# Fitting a helical minibinder to riboflavin synthase

This site on riboflavin synthase poses a mixed chemical problem. Nonpolar side chains on a helix and neighbouring loops lie among exposed backbone groups and scattered charges, so a binder has to cover greasy surface while accommodating polar atoms. The binder here has 79 residues and three helices. Every structure comes from computation, and every verdict on binding rests on a prediction of the interface, with nothing measured.

Target sequence: MFTGLVEETGKIIEIAHSRDCVIITVSSDLCLAGSKIGDSIAVNGCCLTMTKLSKRGKFKGFEFNLLRETWDVTNLKSLRRGSLVNLERALVLGQRMGGHFVTGHVDAVGKIRKWEKQGKDWLLDIDVPKKLMTGFVPKGSIAVDGISLTVAILRKRGFSVWAIPHTRKITNLRSRKVGDMVNLETDLLGKYVLRKLDT

Starting binder: DDEEEIESILEQLYQLQKDAAENGTFSERTMRQFIKLAYRLAQLFKKNGRDEEYAAFFRYYRSFKKAFERSQKRASSSQ

Modelled complex:
């Protein structure tokens, strides 16, 4: 369980295909502190289990072993060496919380249609598969690459959010461009509660 | 009836999520309530043949239970 408050960006160091899985190696600094093998980390909002870590030498980071299905249905398949990924450690009791509950189970991928500064904030507009649209409500929460954001505008097959400069700076959004794929997780509770109130 | 209970639990869970986000912390008491209500909700969906909702909310329950157990382990180590 996560909050959608991205703690840092990591960099993809290596991607290795194995028979039944994909192994990714990701650099980390902040999220590495207090982490142990077997811990869960959200990588672009996808809950992955750490299988190795390194805290010494030139490399500091994690290794994740992920099912090929997870690779295929997320934006993780678009990653290359040097790609920036959002990292968040699993929720701990008494921890500060400022987003919404993010399970780390990606519902679908969306495509960035607009990503541009408008005034002091940034407009992020994303095309969404039709099947996921039932999970969106105006002013509801959405996790975009594990970033908890508020839906500003809802379209027939997409949505917009506002990103403040700080969010862009500390997340992979600083490297995103039009046409890039993003992982989406709808707010499971908001979907049922907010949609009923609107009807 | 089961539909009224389902709607009541969904509203309670949503309010707990909002309160935690606004207050900036997620207490043990709130997490225990969340686990209990999410489990009951999943069982109500299963009882009523709503298999897709059952799968989604049972996964939600398991995610919270795992987070709670991890936090209990860390808290015991700190004392």
């Amino acid at each position: 369980m996560f909050t959608g408050l991205v703690e840092e960006t990591g960099k993809i160091i290596e991607i290795a295909h194995s028979r039944d899985c994909v192994i990714i190696t990701v650099s980390s600094d902040l999220c590495l502190a207090g982490s142990k093998i077997g811990d869960s980390i959200a990588v672009n909002g996808c809950c992955l289990t750490m299988t190795k870590l390194s805290k010494r030498g030139k490399f500091k980071g994690f290794e994740f072993n992920l099912l090929r299905e997870t690779w295929d249905v997320t934006n993780l398949k678009s990653l290359r060496r040097g790609s920036l990924v959002n990292l968040e450690r699993a929720l701990v009791l008494g921890q500060r919380m400022g987003g919404h509950f993010v399970t780390g189970h990606v519902d679908a991928v969306g495509k960035i249609r607009k990503w541009e500064k408008q005034g002091k904030d940034w407009l992020l507009d994303i095309d969404v598969p039709k099947k996921l649209m039932t999970g969106f409500v105006p002013k509801g929460s959405i996790a975009v690459d594990g970033i908890s954001l508020t839906v500003a505008i809802l379209r027939k097959r997409g949505f917009s959010v506002w990103a403040i400069p700080h969010t862009r700076k500390i997340t992979n959004l600083r490297s995103r461009k039009v046409g890039d794929m993003v992982n989406l997780e709808t707010d499971l509770l908001g979907k049922y509660v907010l949609r009923k109130l609107d009807t | 009836d089961d539909e009224e209970e389902i709607e009541s639990i969904l509203e309670q869970l949503y309010q707990l999520q909002k309160d935690a986000a606004e207050n900036g912390t997620f207490s043990e008491r709130t997490m225990r309530q969340f686990i209990k209500l999410a489990y009951r909700l999943a069982q109500l969906f299963k009882k009523n043949g709503r298999d897709e909702e059952y799968a989604a909310f049972f996964r939600y329950y398991r995610s919270f239970k795992k987070a709670f157990e991890r936090s209990q382990k860390r808290a015991s180590s700190s004392q």

Each mutant is compared with its parent, the best design up to that point. Substitutions are always in the binder.

## A21→R

A21, on helix 1, only grazes the target's M97, G98 and G99. What happens when it becomes arginine?

Prediction: The substitution is tolerated, with no clear gain, and the starting design remains the parent. R21 lies against M97 and G98 and hydrogen bonds to the G99 backbone. Meanwhile binder Q17 loses its hydrogen bond to target D187, which may offset the new contacts.

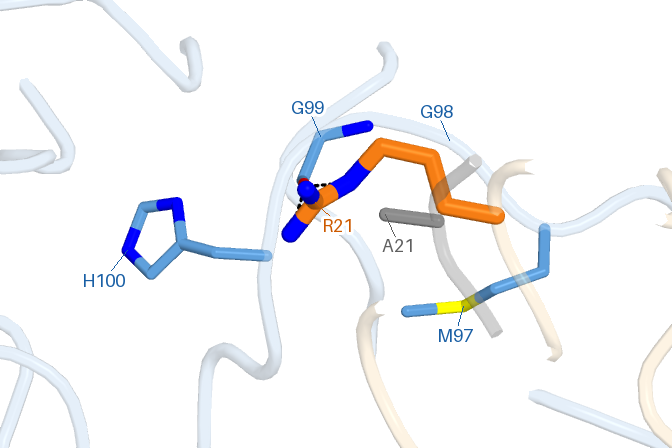
A21→R beside target M97, G98, G99 and H100, with the old side chain gray, the new one orange and target residues blue. Dashes in these pictures mark polar contacts in a single prediction; the discussion ignores those that don't recur across predictions.

## A21→R/F26→I/A67→S

Loop residue F26 rests on target L91 and F101 and forms a backbone hydrogen bond with G94. A67, on helix 3, scarcely reaches target M1 and L91. How does changing both, together with A21→R, affect the design?

Prediction: Predicted affinity is higher, and this mutant becomes the parent. I26 keeps the contacts of F26, R21 again bonds to the G99 backbone, and S67 hydrogen bonds to the backbones of M1 and L91. A small hydroxyl plausibly suits those backbone groups. Since A21→R alone makes little difference, the other substitutions probably matter, but their shares cannot be separated.

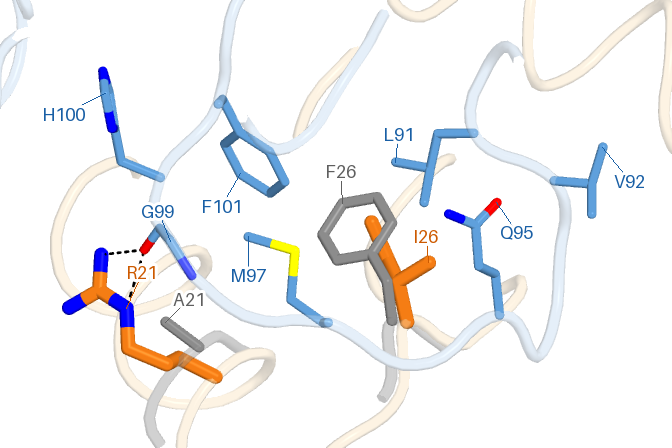
F26→I and A21→R with target L91, V92, Q95, M97, G99, H100 and F101.

## F64→M

F64, on helix 3, sits against the target's M1 and F101. What does methionine do in place of the ring?

Prediction: F64→M is predicted to be advantageous and is carried forward in the new parent. M64 retains both partners and also reaches target L91. A flexible, nonpolar chain probably fits this hydrophobic cluster better than a rigid ring.

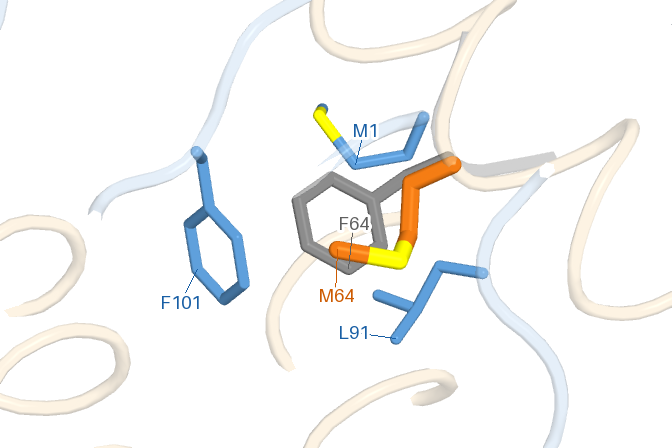
F64→M among target M1, L91 and F101.

## L10→I

L10, on helix 1, leans on target Y192. Does it matter where its side chain branches?

Prediction: Computed affinity is about the same, so the parent stays. I10 still meets Y192, suggesting that either isomer supplies enough nonpolar surface. Binder Y14 loses touch with target L194, and binder E53 loses its hydrogen bond to Y192, at no evident cost.

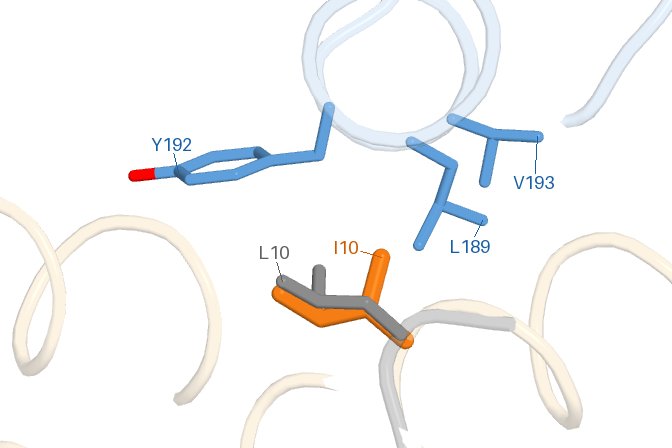
L10→I near target L189, Y192 and V193.

## A56→K

A56, on helix 3, makes only a glancing contact with target L188. What follows from a long, positively charged side chain here?

Prediction: The lysine is tolerated but is not kept. K56 lies along L188 and forms a salt bridge with target D107. Such a pair may gain little, because both charges must give up favorable interactions with water.

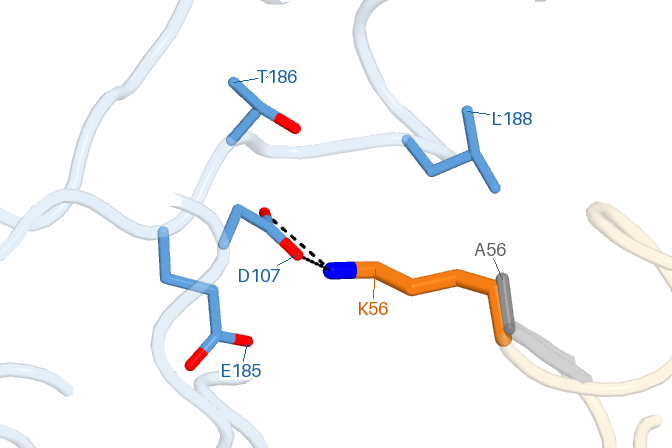
A56→K with target D107, E185, T186 and L188.

## R70→K

R70, on helix 3, forms a salt bridge with target D39. How does lysine compare?

Prediction: Modelled affinity hardly moves, and the parent keeps R70. K70 preserves the bridge and also touches target V92. Either positive group appears able to partner D39.

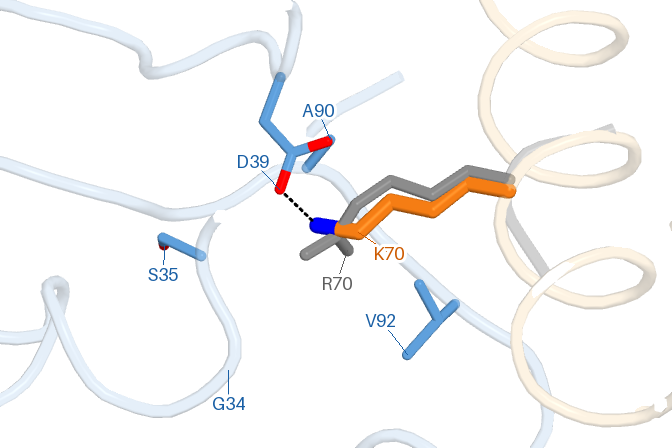
R70→K near target G34, S35, D39, A90 and V92.

## A20→S/E53→I/Y60→R

A20, on helix 1, touches target M97. On helix 3, E53 hydrogen bonds to target Y192, while Y60 covers T103, L188 and L189 and bonds to the L188 backbone. What comes of replacing all three?

Prediction: The combination is predicted to be damaging and is dropped. S20 still touches M97, but I53 has little contact with Y192, and R60 gives up both L189 and the backbone bond. Binder F34 and F57 also lose target L189 and Y192, respectively. Poorer coverage of the target helix is a likely cause, though no single substitution can be blamed.

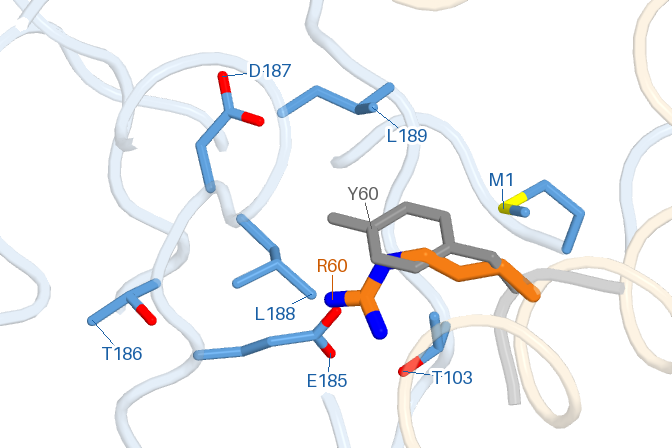
Y60→R with target M1, T103 and E185 through L189.

## E53→D

The parent's E53 hydrogen bonds to target Y192. What if the acid is one carbon shorter?

Prediction: Aspartate is tolerated, leaving the parent unchanged. D53 makes the same hydrogen bond, so either length seems able to reach the tyrosine.

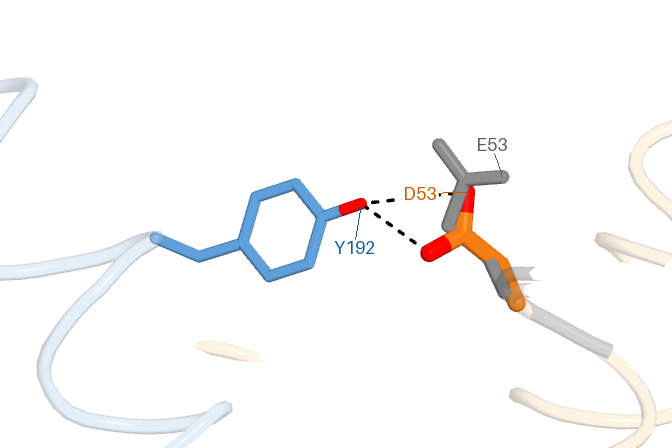
E53→D beside target Y192.

## E7→D

E7, early in helix 1, pairs with the target's K196. How does the same shortening play out here?

Prediction: There is no clear change in predicted affinity, and E7 stays. D7 keeps the salt bridge, although binder E11 loses its own bridge to K196. That additional pairing apparently contributes little.

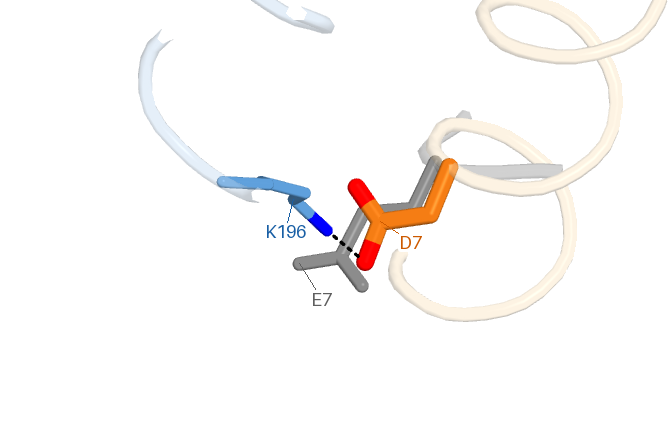
E7→D beside target K196.

## S27→Y/S67→I/R70→E

Loop residue S27 just brushes target L93, S67 bonds to the backbones of target M1 and L91, and R70 pairs with target D39. What is the effect of two larger side chains and a reversed charge?

Prediction: Predicted affinity is far lower, and the parent is retained. Y27 still hardly meets L93. I67 presses against M1 and L91 but has no hydroxyl to bond with their backbones. E70 finds a salt bridge with target K36, yet sits close to the like charge of D39. Lost hydrogen bonds and repulsion could both contribute, but this mutant cannot tell them apart.

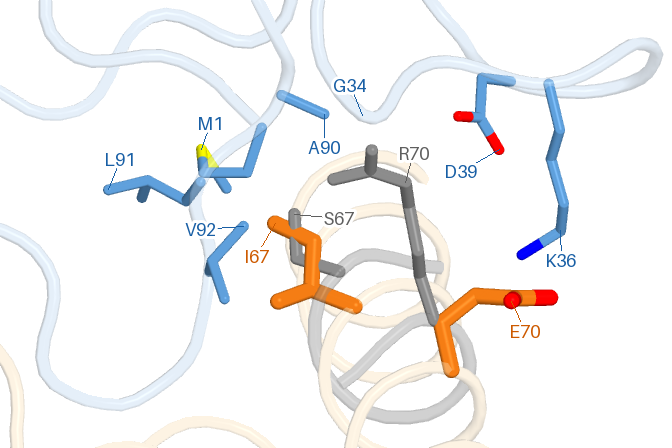
S67→I and R70→E with target M1, G34, K36, D39, A90, L91 and V92.

## A20→K

A20 offers only a methyl group to target M97. What does lysine make of this position?

Prediction: A20→K is tolerated without displacing the parent. K20 trades M97 for contact with target F101 and a hydrogen bond to the G98 backbone. Binder Q17 regains its bond to target D187, while binder F34 loses target L189. The gains and losses may roughly cancel.

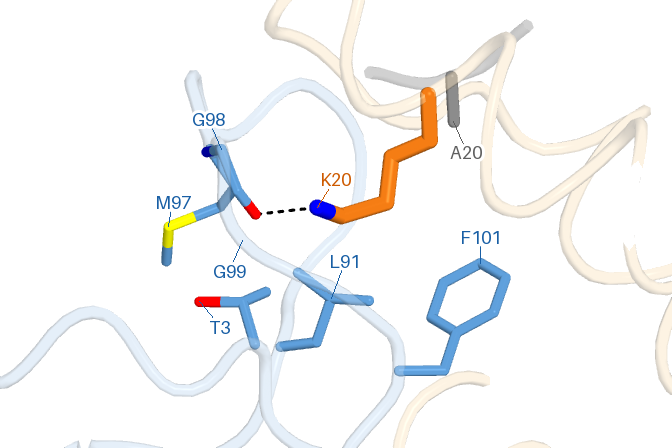
A20→K near target T3, L91, M97, G98, G99 and F101.

## M64→E

M64 nestles among the target's M1, L91 and F101. How does glutamate, of similar length, fare?

Prediction: The substitution is predicted to be severely damaging, so M64 stays. E64 keeps only M1. A carboxylate in this greasy cluster probably pays heavily for shedding water, with no positive partner to compensate. Taken with the phenylalanine and methionine results, this suggests that nonpolar character comes first and shape refines the fit.

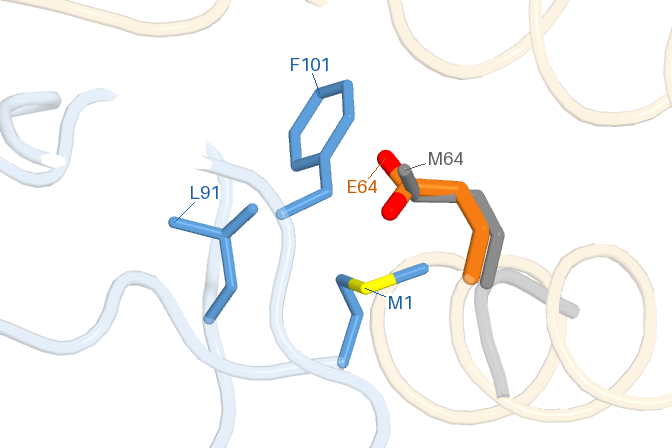
M64→E among target M1, L91 and F101.

## Y14→V/I26→D/E53→D

Y14, on helix 1, spans target L189, G190, V193 and L194. I26 rests on target L91 and F101 and has a backbone bond to G94, and E53 bonds to target Y192. What happens with valine and two aspartates?

Prediction: Computed affinity is lower, and the mutant is set aside. V14 reaches only L189 and V193. D26 loses the isoleucine's contacts and merely skims target Q95, while D53 is now barely in touch with Y192. Because E53→D alone is tolerated, lost packing at positions 14 and 26 is the likelier explanation.

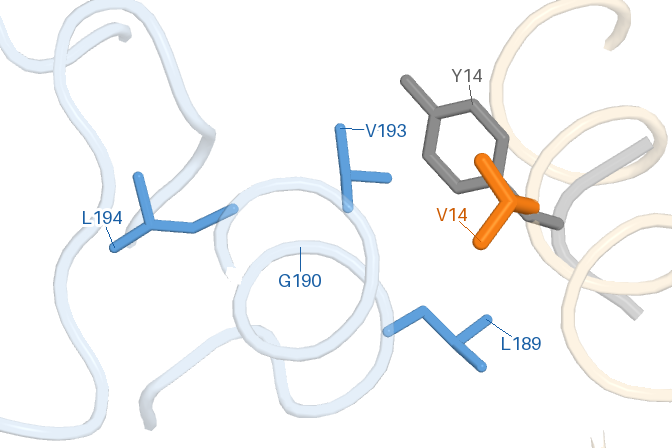
Y14→V with target L189, G190, V193 and L194.

## S67→F

S67 hydrogen bonds to the main chain of target M1 and L91. What does an aromatic ring do there?

Prediction: This single substitution gives much lower predicted affinity and is not kept. F67 touches M1, L91, V92 and L93, but the hydrogen bonds are gone, and binder Y14, A20 and M31 lose contacts elsewhere. The ring may be too large to let the binder seat properly. That reading fits all the variants here: alanine and serine are accommodated, whereas the mutants carrying isoleucine or phenylalanine fare badly.

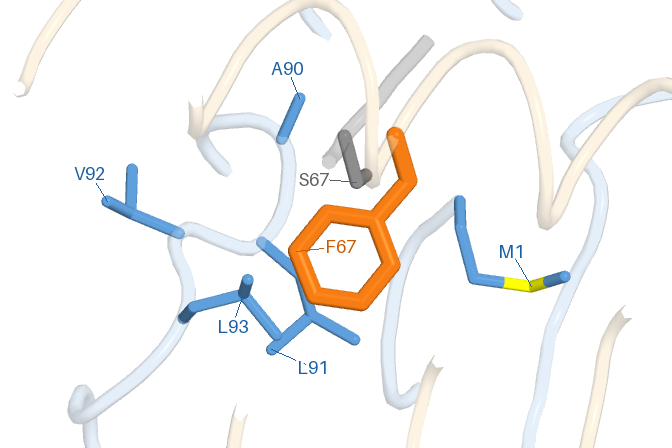
S67→F with target M1, A90, L91, V92 and L93.

## F34→Y

F34, on helix 2, contacts target M1, F101 and L189. Does adding a hydroxyl change anything?

Prediction: Tyrosine is tolerated, and the parent stands. Y34 keeps the same partners and gains no hydrogen bond to the target, so the shared ring probably does the work.

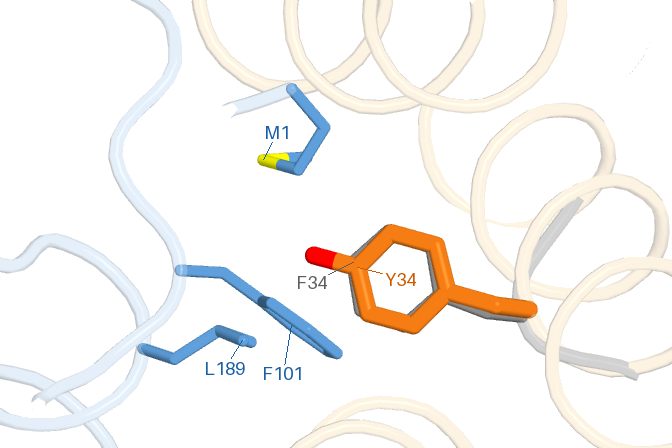
F34→Y among target M1, F101 and L189.

## Y14→Q/I26→M/Y60→W

Y14 lies across target L189, G190, V193 and L194, and I26 meets L91, G94 and F101. Y60 contacts target T103, L188 and L189, with a hydrogen bond to the L188 backbone. How does the design respond to changes at all three?

Prediction: Together the substitutions are predicted to be damaging, and none is carried forward. M26 adds contact with target M97 and a backbone bond to Q95. However, Q14 loses G190 and L194, and W60 reaches F101 but gives up L188, hydrogen bond included. The losses at the two tyrosines may outweigh the loop's gains, although neither is tested alone.

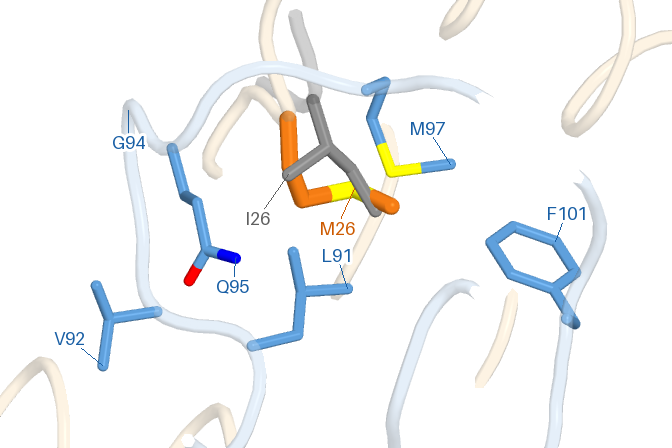
I26→M with target L91, V92, G94, Q95, M97 and F101.

## L13→I

L13, on helix 1, sits against target L189. How does its isomer perform?

Prediction: The change is essentially neutral for modelled affinity, and L13 is retained. I13 still touches L189, which seems to accept either shape. Binder Y14 and F34 lose target L194 and L189, respectively, with no clear penalty.

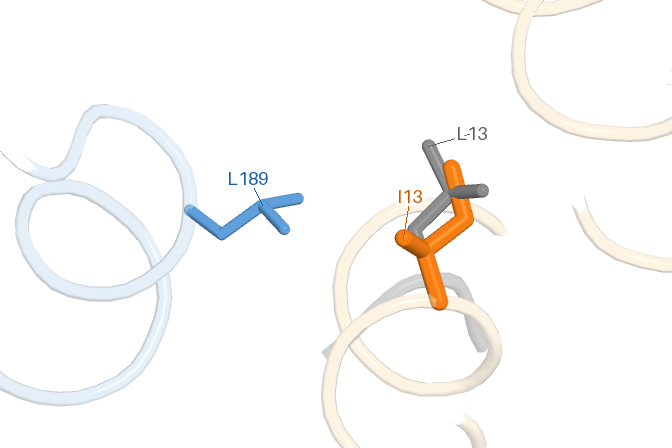
L13→I beside target L189.

## The final design: A21→R/F26→I/F64→M/A67→S

The best design overall is the parent established by F64→M. Its predicted affinity is far higher than that of the starting binder, and its interface is modelled with confidence.

Final binder: DDEEEIESILEQLYQLQKDARENGTISERTMRQFIKLAYRLAQLFKKNGRDEEYAAFFRYYRSMKKSFERSQKRASSSQ

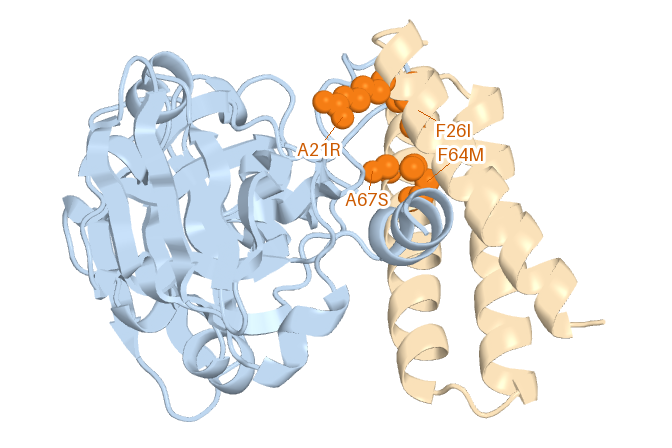
The whole final complex, with the target pale blue, the binder pale orange and side chains that differ from the start as orange spheres.

## What this target wants from a binder

The predictions favor nonpolar side chains against target M1, L91 and F101: methionine at binder position 64, an aromatic ring at 34 and a hydrophobic residue such as isoleucine at 26. Beside them, position 67 does best small, with serine able to bond to the target backbone.

Along the target helix from L188 to K196, the models favor keeping Y14 and Y60, though that evidence comes from combined substitutions. Binder F57 packs there too, and Q17 bonds to the backbone of target F101, but neither is varied. Leucine or isoleucine serves at 10 or 13, either acid at 7 or 53, and either arginine or lysine at 70, opposite target D39.

The clearest things to avoid are an acid at 64 and a bulky ring at 67. Acids at 26 and 70 are also suspect. Added polar contacts from 20, 21 or 56 bring no clear predicted gain on their own.